Biochemist: The target is a bacterial acylphosphatase: MKEYEIKVCGRVQGVWFRKFTKEKAKETGIKGWVKNLPDGNVLVIAQAEKTDLDTFIDYLKVGPPMARVDKIFTSENNVLSDFDNFSIKY

The starting minibinder is: MSEELARLIARAFYYVREYKKLQREIVRRFKKGDASEKLRRRLRRLKNLIRYIFQRIIQEAKREAQ

Backbone model:
């Protein structure tokens, strides 16, 4: 069980990216949340086993139809948060 | 061909290769008596990802044909 902080950069706001992220989190068993950042990027906190996290990140790299994902930055958090679902934060 | 379509196609080739590598590893482990459910779950997840990428390729190709 690991927790990642993931910053997704590109044309990723206003393209249903957060909805896509929640959908793929559900499909891959990810807990945590996603939100838009003021700088135009998207931030994801994702908690799961490493192999599920790797699959989830691969989906983010592909993105939904209208998105353009230019870069993804991932860092592992040292402390696991207590999540029971995956949510969109505003 | 657009950059997005080229990117999707490149990702499809990459993950098909990863899928084949994982299949070989699963067979190798099975011959040694190791039936790893973790690796089989990962294989199923790769298959689903590849399916999604092909769906995206079709969608993008249709968009560019307009």
């Amino acid at each position: 069980m690991k927790e990642y902080e993931i910053k997704v950069c590109g044309r990723v706001q206003g393209v249903w990216f957060r909805k896509f992220t929640k959908e793929k989190a559900k499909e891959t068993g990810i807990k945590g949340w996603v939100k838009n950042l003021p700088d135009g990027n998207v931030l994801v906190i994702a908690q799961a086993e490493k192999t599920d996290l790797d699959t989830f990140i691969d989906y983010l790299k592909v993105g939904p139809p209208m998105a353009r994902v230019d870069k993804i930055f991932t860092s592992e958090n040292n402390v696991l948060s207590d999540f029971d679902n995956f949510s969109i934060k505003y | 061909m657009s950059e997005e379509l080229a990117r999707l196609i490149a990702r499809a080739f990459y993950y098909v290769r990863e899928y084949k590598k994982l299949q070989r590893e699963i067979v190798r482990r099975f011959k040694k008596g190791d039936a790893s459910e973790k690796l089989r779950r990962r294989l199923r997840r790769l298959k689903n990802l590849i399916r999604y990428i092909f769906q995206r390729i079709i969608q993008e190709a249709k968009r560019e044909a307009q």

Structural biologist: Every structure and effect described here comes from a computer prediction of the interface, not from measurement.

Biochemist: What does R56M do to the binder?

Structural biologist: In helix 2, R56 hydrogen-bonds to the target's V62 and G63 backbone and rests against P64 and P65. Predicted affinity is about unchanged, so the starting design remains the incumbent. Methionine keeps only the P65 contact, suggesting that nonpolar packing can substitute for those bonds.

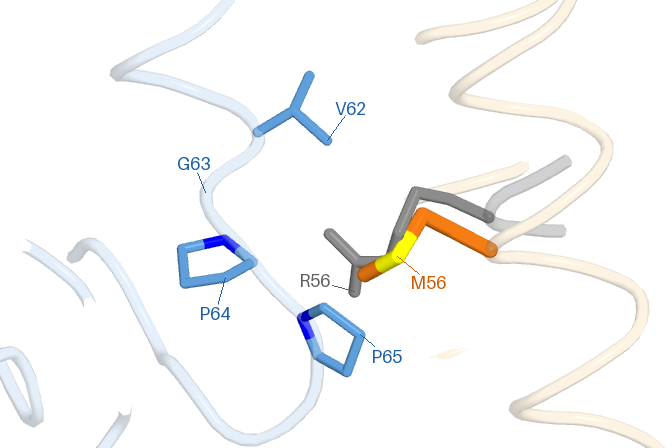
R56M beside target V62 through P65, with the old side chain gray, the new one orange and target residues blue. Here and below, any dashes link polar atoms that lie close in one sampled model; a bond that most other predictions lack is treated as absent in the text.

Biochemist: What about R7E+R42Q+Q59W?

Structural biologist: R7, in helix 1, has no lasting target contact. In helix 2, R42 grazes the target's T51 and D54, and Q59 its P65. Predicted affinity rises, making this the incumbent. E7 stays clear of the target, Q42 lies against T51, and W59 against P65. An aromatic ring suits proline, but the mutations arrive together, so none can claim the gain.

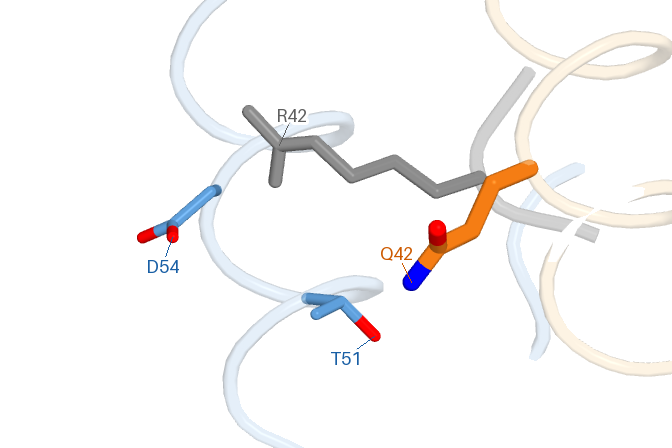
R42Q with target T51 and D54.

Biochemist: And E4L+L8M, in helix 1?

Structural biologist: E4 brushes the target's R11 and R68, and L8 its V62. The pair is predicted to impair binding and is dropped. Neither replacement holds a contact, and binder R56 trades the target's P64 for V62. Hydrophobic side chains probably offer little when they find no partner.

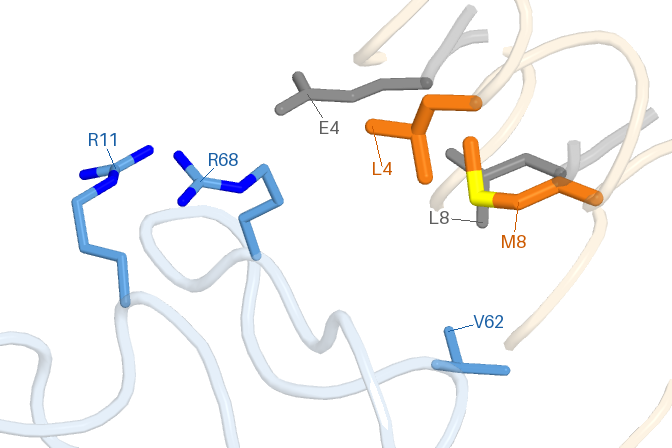
E4L+L8M with target R11, V62 and R68.

Biochemist: How does Q42F+W59M fare?

Structural biologist: These residues cover the target's T51 and P65, respectively. Predicted affinity falls sharply, and the incumbent stays. With no reliable bound arrangement to inspect, I can only suggest that phenylalanine fits poorly by threonine, or that methionine cannot replace the broad indole ring.

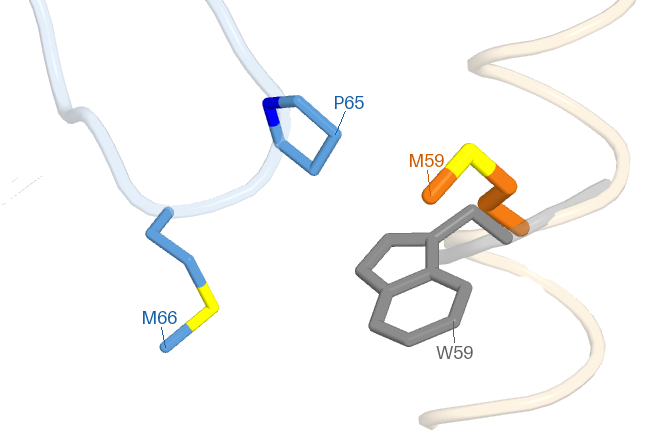
W59M with target P65 and M66.

Biochemist: What happens with R11F?

Structural biologist: The binder's R11, in helix 1, lies along the target's K61. Predicted binding holds level, and the mutation is not kept. Phenylalanine touches K61 and V62, while binder R45 gains a hydrogen bond to the target's E27 backbone. Packing may matter more than charge at position 11.

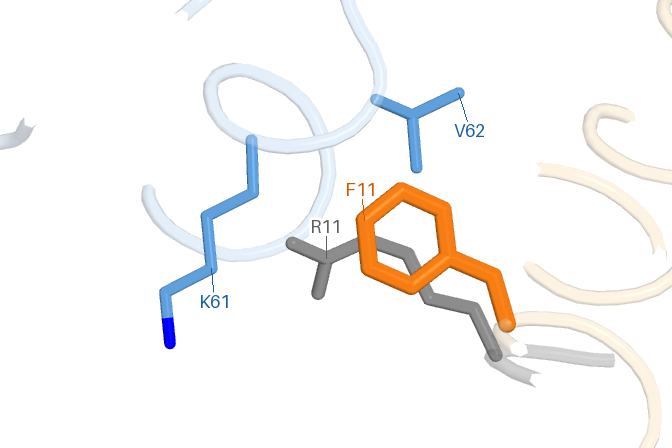
R11F with target K61 and V62.

Biochemist: And R56Q?

Structural biologist: In the incumbent, R56 bonds to the backbone of target V62, G63 and P64 and leans on both loop prolines. Glutamine is predicted to impair binding severely and is rejected. The complex has no dependable placement. Since methionine was tolerated earlier, glutamine may be too short for arginine's bonds yet too polar for methionine's packing.

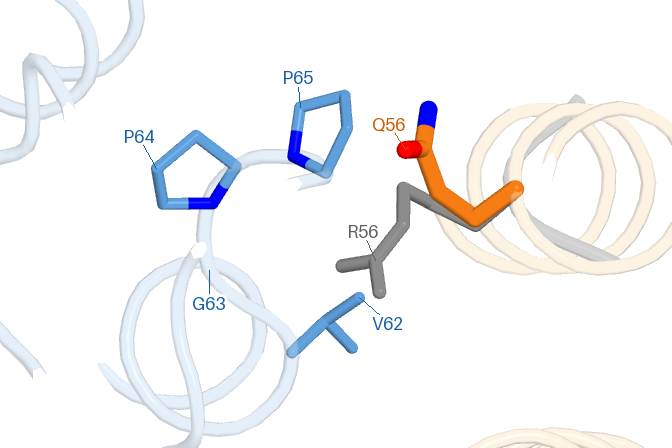
R56Q with target V62 through P65.

Biochemist: What comes of L49N+W59M?

Structural biologist: L49, in helix 2, nestles against the target's D58 and Y59, with a backbone hydrogen bond to Y59; binder W59 covers target P65. Predicted affinity drops steeply, so neither is kept. The binding mode becomes uncertain. Burying a polar amide could be costly, but W59M also appeared in an earlier steep loss and could be responsible.

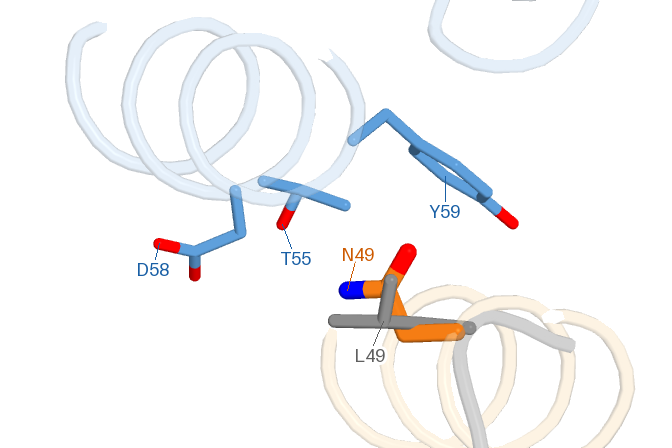
L49N, overlaid on the incumbent's pose, with target T55, D58 and Y59.

Biochemist: How about R45L+R56M?

Structural biologist: R45, in helix 2, touches the target's T28, bonds to its backbone and forms a salt bridge with D52. R56 holds the target's V62 to P65 loop. This design is predicted to improve binding and becomes the incumbent. L45 only skims target E27, D52, T55 and Y59, while M56 meets both prolines. Binder R41 now bridges to target D52, perhaps covering for R45; binder N48 gains a backbone hydrogen bond to target Y59, and binder R11 leaves K61. R56M alone was neutral, which hints at R45L, but that was on a different background.

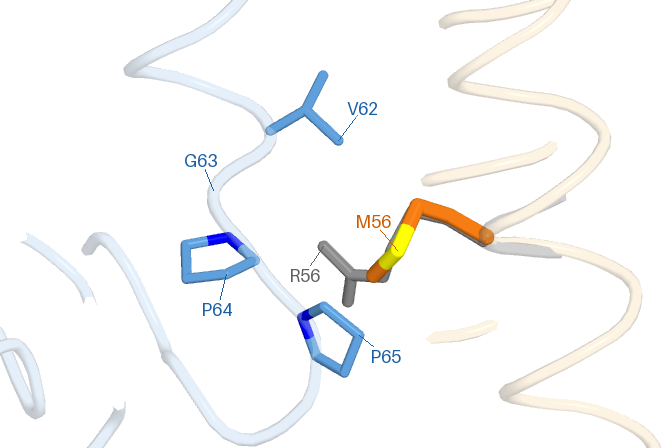
R56M, from R45L+R56M, with target V62 through P65.

Biochemist: What does L49P do?

Structural biologist: L49 still sits on the target's D58 and Y59. Predicted affinity falls a long way, and leucine stays. No trustworthy complex emerges. Proline lacks a backbone NH and leucine's reach, so it probably disturbs both helix 2 and its packing.

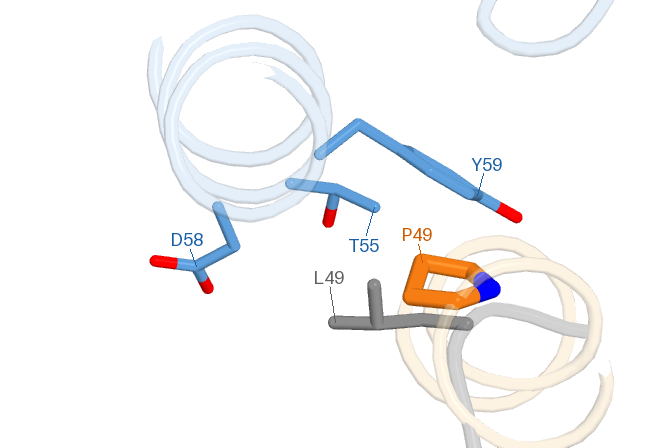
L49P, overlaid on the incumbent's pose, with target T55, D58 and Y59.

Biochemist: And the charge reversal E4R?

Structural biologist: E4 has no persistent target contact in the incumbent. Predicted affinity rises, and E4R is carried forward. Arginine hydrogen-bonds to the target's V62 backbone and lies against R68. Binder E60 gains a salt bridge to R68, binder R63 approaches it too, and M56 leaves target P64. The new bonds plausibly outweigh the crowding of positive charges.

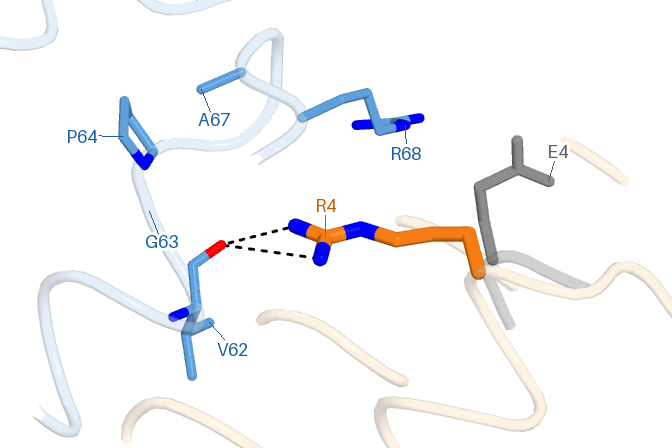
E4R with target V62, G63, P64, A67 and R68.

Biochemist: What about R41M+Q42E?

Structural biologist: R41, in helix 2, bonds to the target's T28 backbone and pairs with D52, while Q42 rests on T51. The design is predicted to impair binding greatly and is discarded. M41 loses hold of the target and E42 hardly reaches T51, though binder R11 and M56 pick up target K61 and V62, respectively. Removing a positive charge and adding a negative one likely suits this acidic patch poorly; I cannot separate the two effects.

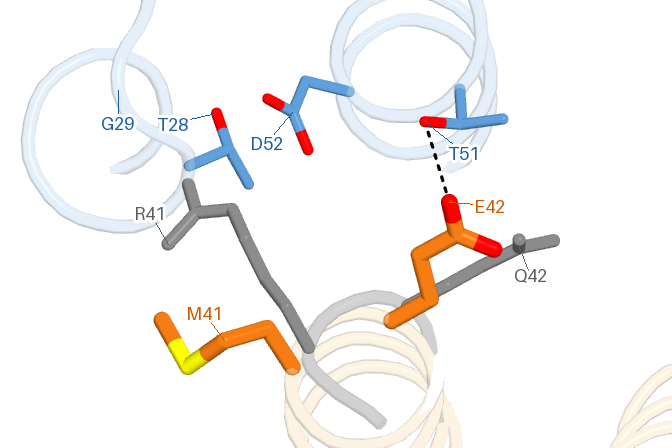
R41M+Q42E with target T28, G29, T51 and D52.

Biochemist: How does Y15K fare?

Structural biologist: Y15, in helix 1, touches and hydrogen-bonds to the target's D58. Lysine is predicted to improve binding, giving a new incumbent. It keeps the packing and forms a salt bridge with D58, which probably favors a charged partner over a neutral hydroxyl.

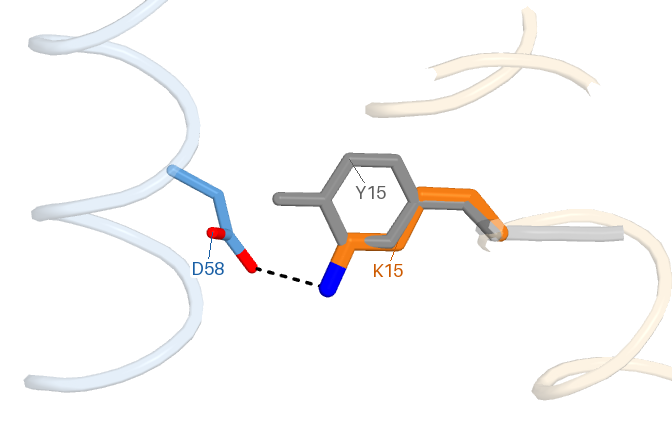
Y15K with target D58.

Biochemist: And M56F+E60D?

Structural biologist: M56 now contacts the target's V62 and P65, and E60, also in helix 2, pairs with R68. Predicted affinity falls heavily, so both are left behind. F56 keeps the same partners, but D60 loses the salt bridge, and binder R4 and R63 part from R68. Aspartate may be too short, although phenylalanine's bulk could also contribute.

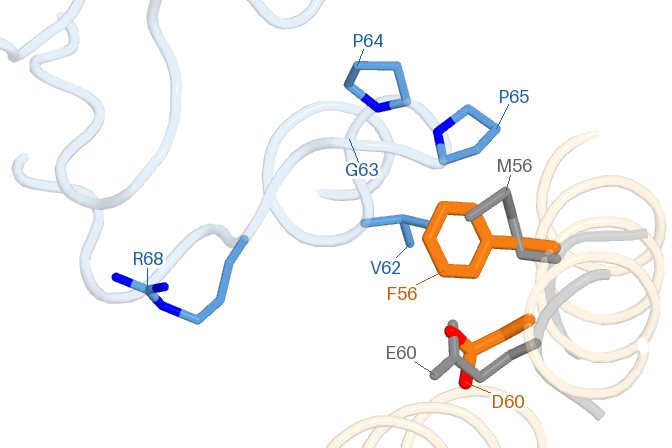
M56F+E60D with target V62 through P65 and R68.

Biochemist: What happens with Y52F?

Structural biologist: Y52, in helix 2, fits against the target's F20, Y59 and V62 and bonds to the G63 backbone. Predicted affinity is essentially the same, and tyrosine stays. Phenylalanine loses the bond, keeps the packing and adds target K24, so the ring seems to matter more than the hydroxyl.

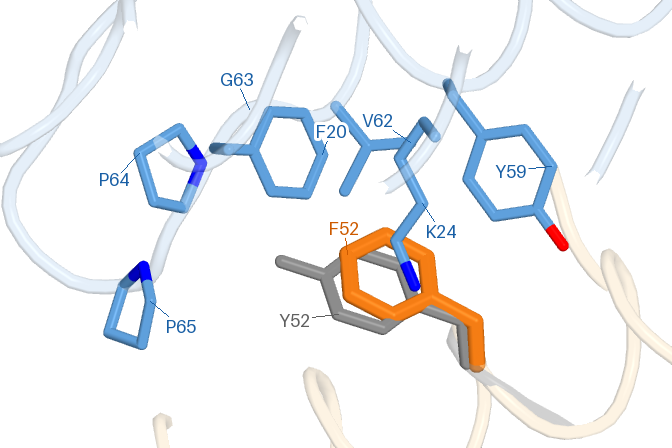
Y52F with target F20, K24, Y59 and V62 through P65.

Biochemist: And L8P?

Structural biologist: L8 makes only glancing contact with the target's V62. A large fall in predicted affinity leaves the incumbent in place. P8 has no steady partner, and binder R4 loses target V62 and R68. Binder Y19 reaches target D58, and binder K15 nears the like-charged K61. Proline probably distorts helix 1, displacing its neighbors.

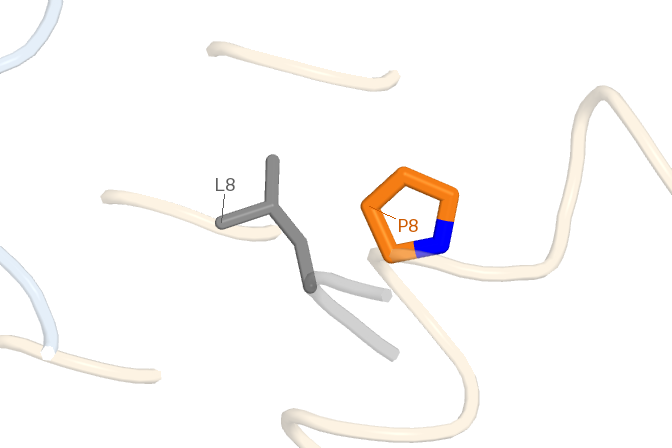
L8P, with the incumbent overlaid on the new pose and no target residue near enough to draw.

Biochemist: What about R4P+Y52R+R63Q?

Structural biologist: R4 contacts the target's V62 and R68, Y52 occupies the F20, Y59 and V62 patch, and R63, in helix 2, sits near R68. Together the mutations are predicted to impair binding severely and are not adopted. No convincing bound structure remains. Losing R4's contacts or putting a charge into a hydrophobic patch could each explain it.

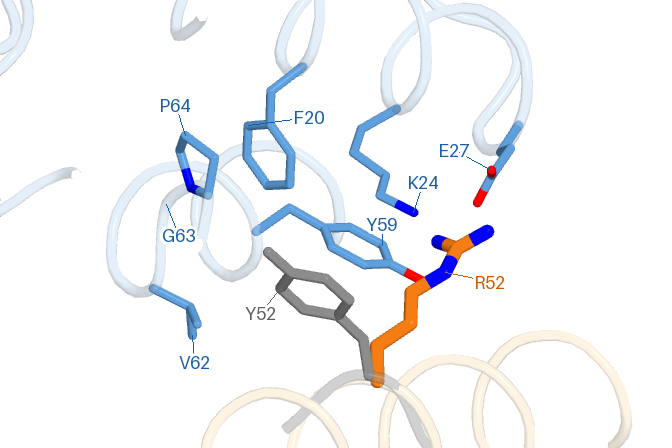
Y52R, overlaid on the incumbent's pose, with target F20, K24, E27, Y59 and V62 through P64.

Biochemist: Which design is best overall?

Structural biologist: The one carrying E4R+R7E+Y15K+R42Q+R45L+R56M+Q59W, with a confidently modelled interface and predicted affinity far above the start: MSERLAELIARAFYKVREYKKLQREIVRRFKKGDASEKLRRQLRLLKNLIRYIFQMIIWEAKREAQ

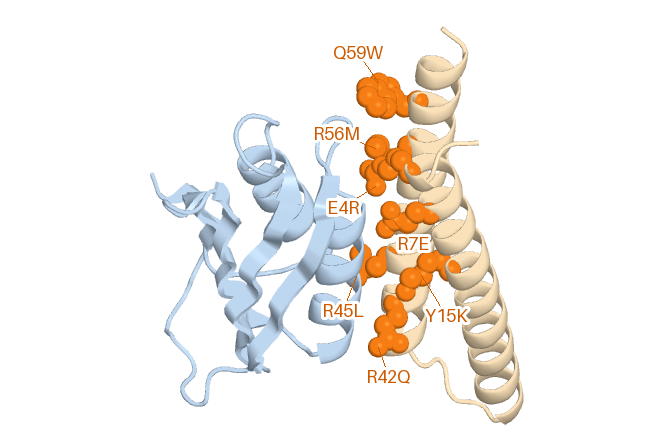
The final complex, with the target pale blue, the binder pale orange and side chains changed from the start as orange spheres.

Biochemist: So what does this target want from a binder?

Structural biologist: The predictions favor a nonpolar center on helix 2: leucine at 49 against target D58 and Y59, and tyrosine or phenylalanine at 52 against F20, Y59 and V62. Binder I53 also covers V62, though it was never varied. Along the target's proline loop, they favor methionine or arginine at 56 and tryptophan at 59.

Around that center, they favor long charged side chains: lysine at 15 for target D58 and arginine at 4 for the V62 backbone, each supported by a single mutation. Arginine at 41 for target D52, glutamate at 60 for R68, glutamine at 42 for T51 and leucine at 45 for T28 also feature, but like W59 were only changed in combinations.

They disfavor proline at helical positions 8 and 49 and glutamine at 56. Less certainly, they argue against polar replacements at 49 or 52, methionine at 59, a shorter acid at 60, and added negative charge near the target's D52.